The target was the putative restriction endonuclease domain-containing protein of Chthoniobacter flavus.

Target sequence: MTAAEFFLLPEGPPYFQLLDGDLYVSPSPRRYHQKLILRLAVLLQTYLDRTLLGEIYVAPSDVIFTEDTILNPDIYYVSRERMGILTDQGAEGAPDLVVEVLLPSTAKLDLGRKREVYAESGVKEMWVVSPKTSAVEIYRFPENPNEPVAVIGFGSSLTSPIFPGLVLLVSDLFKD

Starting minibinder: GTIRLTLKPEDYPILIRLIREIAAAYRADPGGTPEAMSDAPMDLAQAYADSGSLEPLLEAYRRWERERAQ

Predicted starting complex, target first:
């Protein structure tokens, strides 16, 4: 399937992604998955309202990586300098950060081929939010495309060079 | 869960047409559409994943279309 064919599909639900020319079809997200995305998005948005470093968007928002790969990261961040990639539908090009909240049904894809695409396309960081372990795995692709550089547990704080001065307590993400 | 579809190049336009026709039928008469048909694109995707062919999908869709028209 090409990008031109992909854009003929109706808006969700179900939701569509294109990965290496293969169509992926997903049901509506579960309530708890949406809650985690919302919490993290609020924490990041509060920081960005203060710092004005860039913008975040939440799924569904089509990010075009190539003619045969169009993905909907749970959250993506584009720095102010790179906002030229933003479109009415989402983005054309690699965001600076992508965030994936794991589901059992998609974890292999998120940690496998999707991670490789993000690294190859020039995404700087990927945050993998694990509800199972109450932790965030941080990939910093310029340093290591294959392994997380940190795993931030429930009682610890997340920091990133993308967000100077941000200190995100991981337990705040997983609160009730 | 999420369903991966790897179709022959000629089959993608047919699948897209089917998904669009079902979405349009639901918008035109949501009260006359069975609850199961609100998930019909997922059911179509699953049927293709199981058989590797669009023919079972096309036959199921034509049957549904005939029943709705009656």
């Amino acid at each position: 399937m090409t990008a031109a064919e992909f854009f003929l599909l109706p808006e969700g639900p179900p939701y569509f992604q294109l990965l290496d020319g293969d169509l992926y079809v997903s049901p509506s997200p579960r309530r708890y998955h949406q809650k985690l995305i919302l919490r993290l998005a609020v924490l990041l948005q509060t920081y960005l309202d203060r710092t004005l470093l860039g913008e975040i968007y939440v799924a569904p928002s089509d990010v075009i990586f190539t003619e045969d790969t169009i993905l909907n990261p749970d959250i993506y961040y584009v720095s102010r300098e790179r906002m030229g990639i933003l479109t009415d539908q989402g983005a054309e090009g690699a965001p600076d950060l992508v965030v994936e909240v794991l589901l059992p049904s998609t974890a292999k894809l998120d940690l496998g081929r999707k991670r490789e695409v993000y690294a190859e396309s020039g995404v700087k960081e990927m945050w993998v939010v694990s509800p199972k372990t109450s932790a965030v795995e941080i990939y910093r692709f310029p340093e290591n495309p294959n392994e997380p550089v940190a795993v931030i547990g429930f009682g610890s704080s997340l920091t990133s060079p993308i967000f100077p001065g941000l200190v995100l307590l991981v337990s705040d993400l997983f609160k009730d | 869960g999420t369903i991966r579809l790897t179709l022959k190049p000629e089959d993608y336009p047919i699948l897209i047409r089917l998904i669009r026709e079902i979405a349009a039928a639901y918008r035109a008469d949501p009260g006359g559409t069975p609850e199961a048909m609100s998930d019909a694109p997922m059911d179509l995707a699953q049927a293709y994943a199981d058989s590797g062919s669009l023919e079972p999908l096309l036959e199921a869709y034509r049957r549904w279309e005939r029943e709705r028209a009656q």

All structures and changes in binding described here were computed, not measured.

## Design 1: I3M

I3M altered the binder's strand at Ile3, which shared a backbone hydrogen bond with target Val25. The predicted association deteriorated, and the starting design remained the incumbent. The variant could not be placed reliably, and a backbone bond alone does not explain why the side chain mattered.

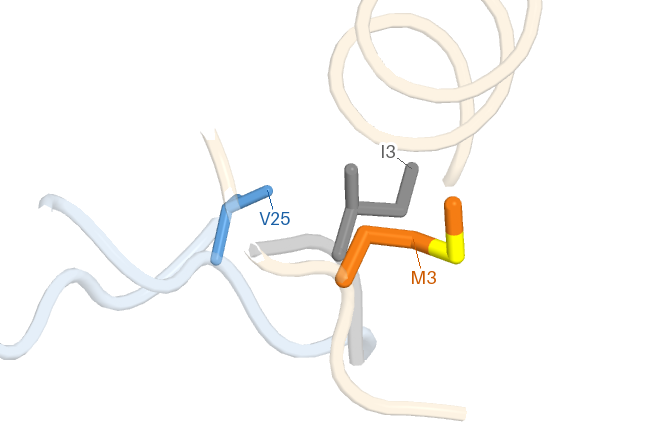
I3M beside target Val25, with the old side chain gray, the new one orange and the target blue. Here and below, any dashes link polar atoms that lie close in one sampled model; the text follows the consensus of the predictions, so the two can differ.

## Design 2: R4Y

R4Y replaced the strand's Arg4, which lay against target Asp22 and Tyr24, forming a salt bridge with the first and a hydrogen bond with the second. The modelled grip was looser than before. No dependable pose emerged, but neutral tyrosine presumably forfeited the charge pairing.

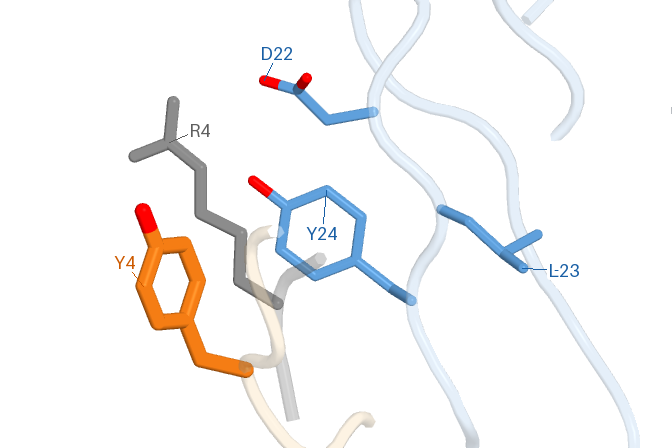
R4Y with target Asp22, Leu23 and Tyr24.

## Design 3: Y12R

In the binder's first helix, Y12R replaced a tyrosine that touched target Met1 and hydrogen-bonded to the backbone of Gly21. The result was a large gain in predicted affinity, and this design became the incumbent. Arg12 kept the Met1 contact and formed a salt bridge with target Glu5, while binder Leu7 gained contact with target Leu23. Arginine probably suited the site because its long stem could lie along methionine while its charge met the glutamate.

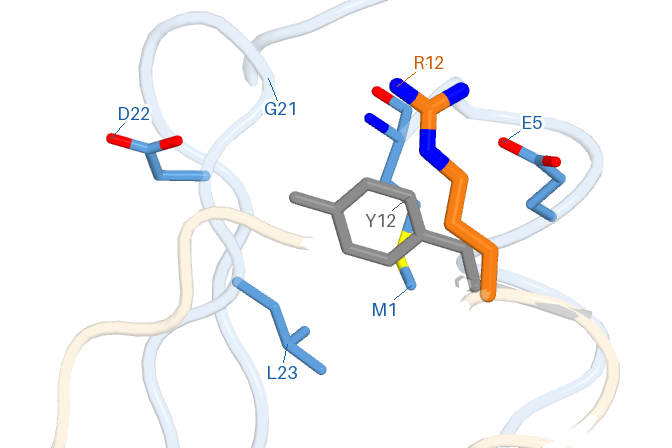
Y12R among target Met1, Glu5 and Gly21.

## Design 4: R4W and R12I

R4W and R12I removed the arginines paired with target Asp22 and Glu5, respectively. The computed association deteriorated sharply, leaving no trustworthy pose. Neither replacement could form a salt bridge, although their separate costs were unresolved.

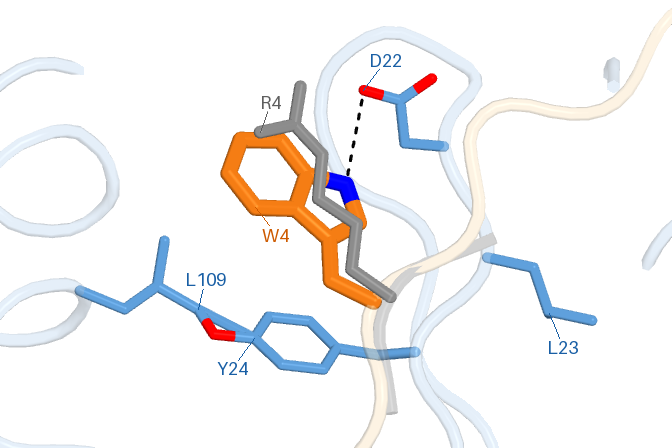
R4W near target Asp22, Tyr24 and Leu109.

## Design 5: T2I

T2I changed a binder loop threonine that rested on target Tyr24 and hydrogen-bonded to Ser26. The predicted grip was about as tight as before, and the incumbent stayed. Ile2 lost the hydrogen bond but touched target Thr106 as well as Tyr24, suggesting an even trade of polar bonding for packing.

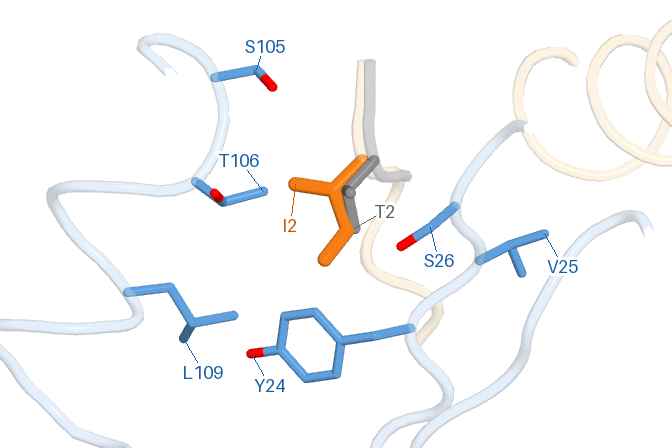
T2I with target Tyr24, Ser26 and Thr106.

## Design 6: R4N

R4N put a short amide in place of Arg4, the partner of target Asp22 and Tyr24. A large loss in computed affinity followed. Asn4 still touched and hydrogen-bonded to Tyr24 but no longer engaged Asp22, and binder Leu7 and Met37 lost target Leu23 and Pro13, respectively. As with R4Y, arginine's reach and charge appeared to be what was missing.

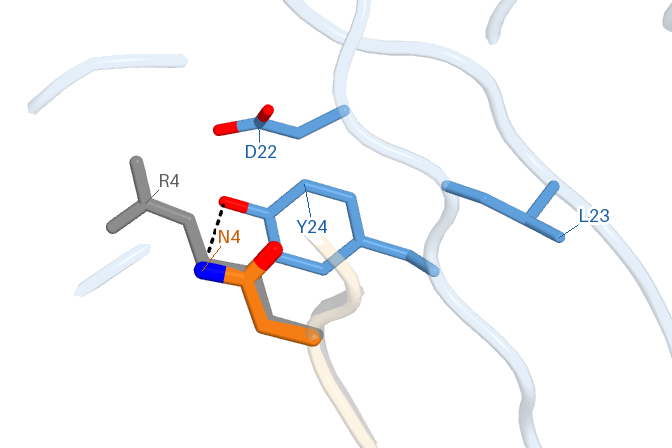
R4N beside target Asp22 and Tyr24.

## Design 7: T6I and I16E

T6I removed a loop hydroxyl at the residue hydrogen-bonded to target Asp22, while I16E replaced a first-helix isoleucine nestled among target Met1, Glu5, Leu8 and Leu9. The modelled association weakened greatly, and the binder's position became uncertain. A carboxylate among nonpolar residues and beside Glu5 was plausibly unfavorable, though T6I may also have contributed.

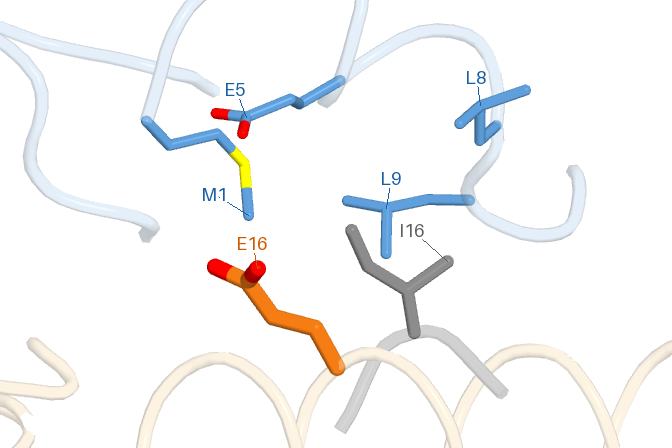
I16E among target Met1, Glu5, Leu8 and Leu9.

## Design 8: G1H and M42Q

G1H altered the binder's terminal glycine, which grazed target Val25, Pro27 and Ser105. M42Q altered a second-helix methionine lying against target Pro14, Val25, Ser26 and Pro27. The predicted grip was far looser, with no reliable complex to inspect. Polar glutamine may have suited this largely nonpolar patch poorly, but it was not tested alone.

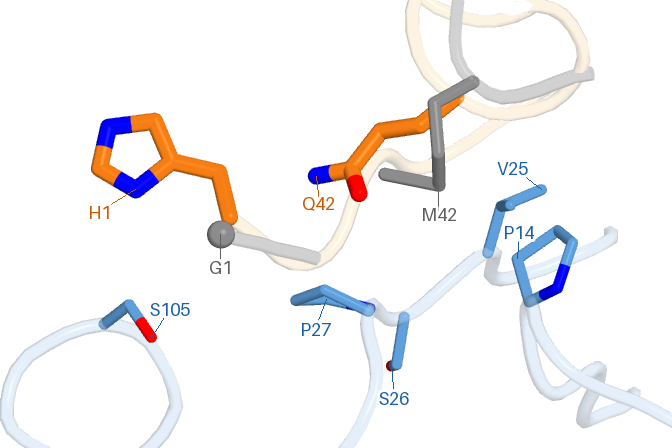
M42Q and G1H near target Pro14, Val25, Pro27 and Ser105.

## Design 9: R12L and R27K

R12L replaced the arginine contacting target Met1 and Glu5, and R27K replaced another, farther along the helix, that only brushed target Glu11. Predicted affinity fell steeply. The pose was unresolved, but losing the Glu5 salt bridge seemed a likelier cause than the conservative change at the periphery.

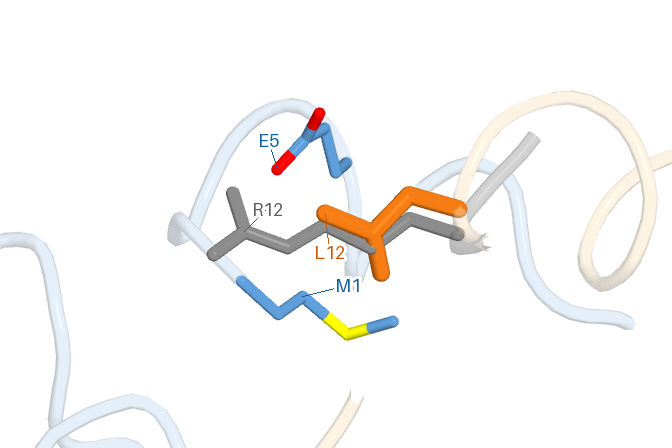
R12L with target Met1 and Glu5.

## Design 10: G1H and S38D

G1H returned at the lightly engaged terminus, together with S38D, at a second-helix serine touching target Pro13. The modelled association held, and neither mutation was kept. His1 remained marginal, whereas Asp38 met target Pro27 and hydrogen-bonded to Ser28, including its backbone. These bonds may only have repaid the cost of stripping water from a carboxylate. Tolerance of G1H here also cast suspicion on M42Q in design 8.

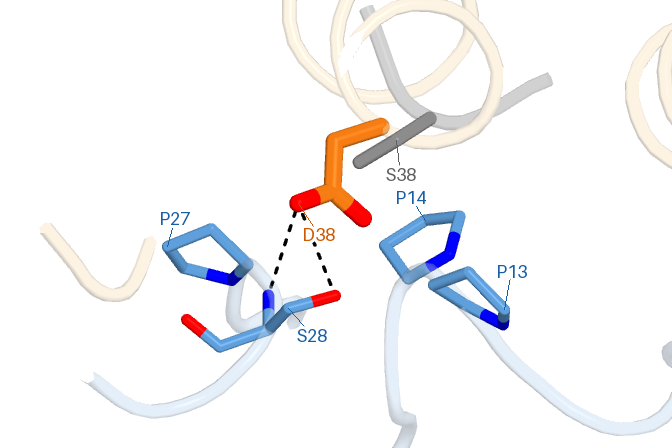
S38D among target Pro13, Pro14, Pro27 and Ser28.

## Design 11: R4M and L5H

R4M and L5H changed neighboring strand residues: Arg4 engaged target Asp22 and Tyr24, and Leu5 met target Leu23 through both packing and a backbone hydrogen bond. The computed grip was much looser, and no placement was convincing. Loss of charge, a more polar residue at position 5, or both could have unsettled the strand pairing.

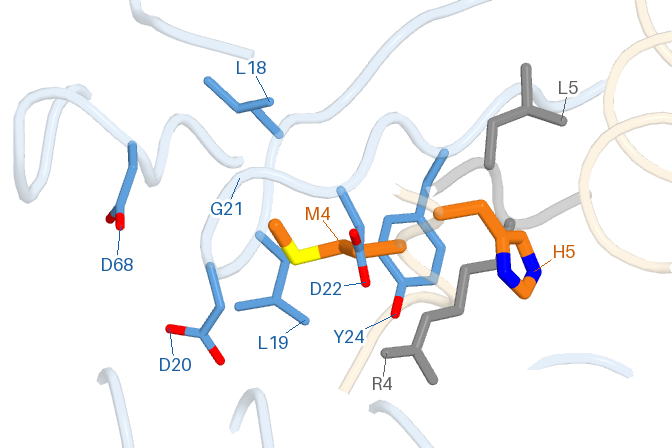
R4M and L5H, laid onto the earlier design's pose, near target Gly21, Asp22 and Tyr24.

## Design 12: L7W and I16M

L7W enlarged the loop leucine touching target Leu23, while I16M changed the isoleucine facing target Met1, Glu5, Leu8 and Leu9. The pair brought a large loss in predicted affinity and no credible pose. Both replacements were hydrophobic, so size or shape at one or both sites was probably responsible.

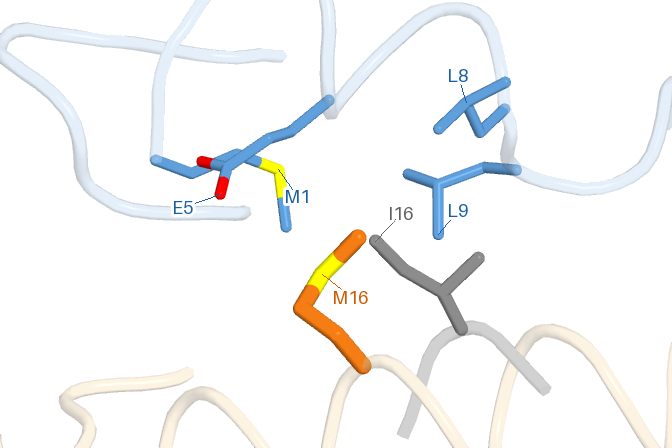
I16M with target Met1, Glu5, Leu8 and Leu9.

## Design 13: R20H

R20H replaced a first-helix arginine that hydrogen-bonded to the backbone of target Leu8. The predicted association deteriorated markedly. His20 retained that bond and added contact with target Pro10, but binder Ile19 lost target Leu9. The ring may have disturbed nearby packing, although the contacts hardly explained so large an effect.

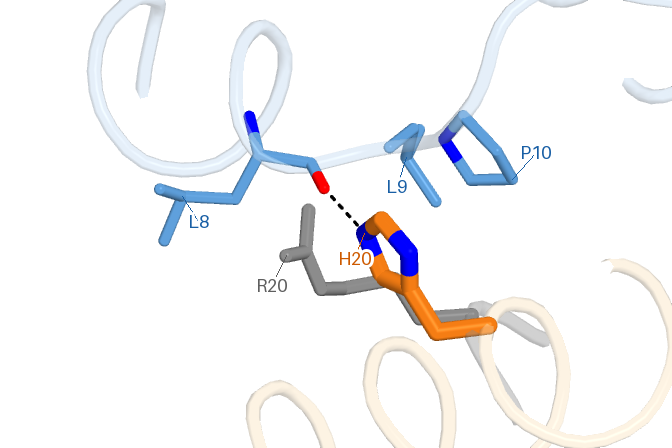
R20H beside target Leu8, Leu9 and Pro10.

## Design 14: T2I and P41I

T2I again replaced the threonine contacting target Tyr24 and Ser26, now alongside P41I, at a second-helix proline resting on target Pro14. The modelled grip was tighter, making this design the incumbent. Ile2 touched target Tyr24 and Thr106, and Ile41 stayed against Pro14. Binder Pro34 gained target Pro13, while binder Leu7, Ile16 and Ala45 lost target Leu23, Leu9 and Val25, respectively. Because T2I alone had been neutral, the gain pointed to P41I or the combination. Removing a proline, which cannot donate a backbone hydrogen bond, may have let the helix settle more favorably.

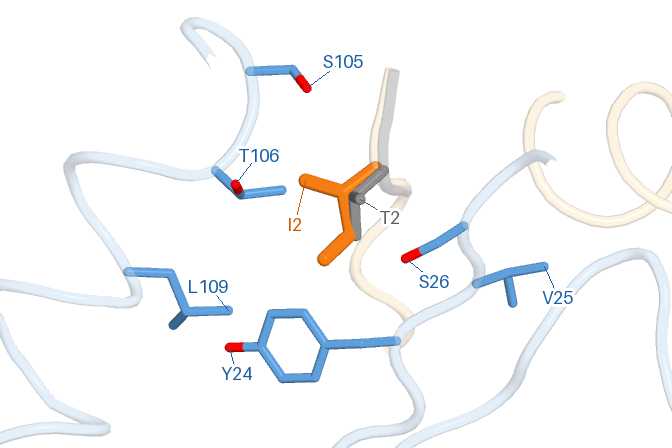
T2I near target Tyr24, Ser26 and Thr106.

## Design 15: I16V and R20Q

I16V shortened the isoleucine now touching target Met1, Glu5 and Leu8, and R20Q replaced the arginine bonded to the Leu8 backbone. Predicted affinity was essentially unchanged, and the incumbent stood. Val16 contacted target Leu8 and Leu9, and Gln20 preserved the hydrogen bond. Binder Ile41 gained target Phe16 as Met42 lost target Pro27. Valine's similar branching and glutamine's flexibility, which histidine's ring lacks, may have explained the tolerance.

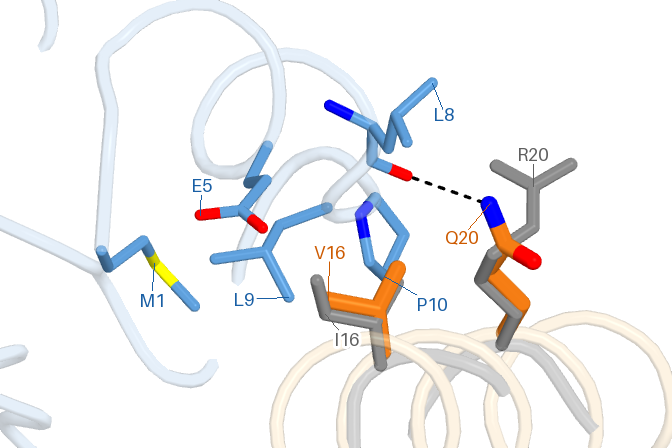
I16V and R20Q with target Met1, Glu5, Leu8, Leu9 and Pro10.

## Design 16: M42L

M42L replaced the methionine spanning target Pro14, Val25, Ser26 and Pro27. The computed association held, and the mutation was not retained. Leu42 kept all these partners except Ser26, while binder Ile41 and Ala45 gained target Phe16 and Val25, respectively. A nonpolar side chain of similar size apparently sufficed.

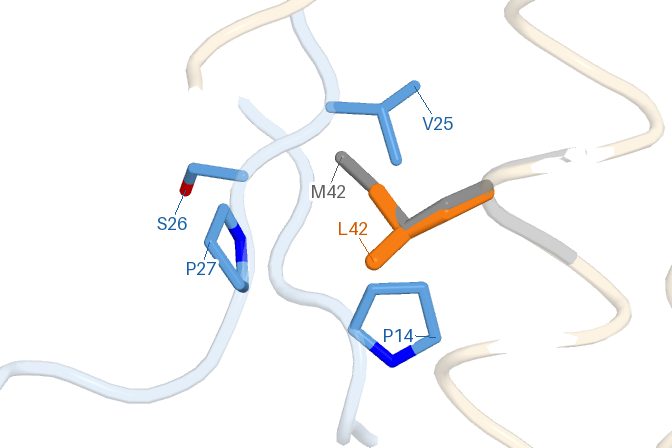
M42L among target Pro14, Val25, Ser26 and Pro27.

## The final design and the target's preferences

Design 14, carrying T2I, Y12R and P41I, was the best overall, with a confidently modelled interface and far stronger predicted binding than the start.

Final sequence: GIIRLTLKPEDRPILIRLIREIAAAYRADPGGTPEAMSDAIMDLAQAYADSGSLEPLLEAYRRWERERAQ

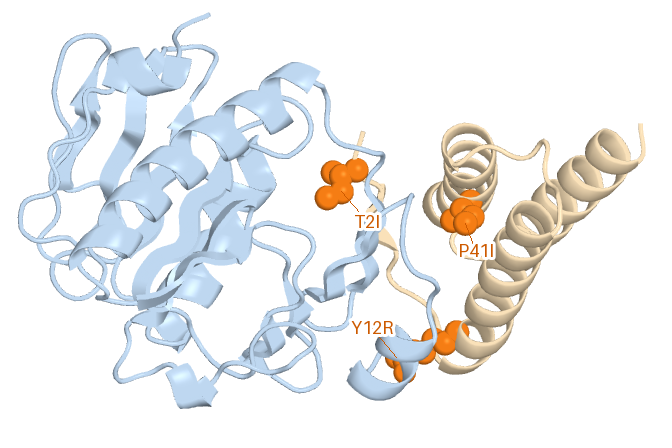
The final complex, with the target pale blue, the binder pale orange and the mutated side chains as orange spheres.

The predictions favored a binder strand whose Ile3 and Leu5 paired with the backbone of target Val25 and Leu23, supported by arginines at positions 4 and 12 reaching target Asp22 and Glu5. On the first helix, they favored branched hydrophobic residues at 16 and 19 against the target's Leu8 to Pro10 stretch, and a flexible hydrogen-bond donor at 20. On the second, they favored isoleucine over proline at 41, at least alongside Ile2, and methionine or leucine at 42 against target Pro14 and Val25.

They disfavored losing either salt-bridging arginine, methionine at 3 and histidine at 20. Less certainly, since the evidence came from paired mutations, they also argued against polar or charged residues at 5, 16 and 42, and a bulky aromatic at 7.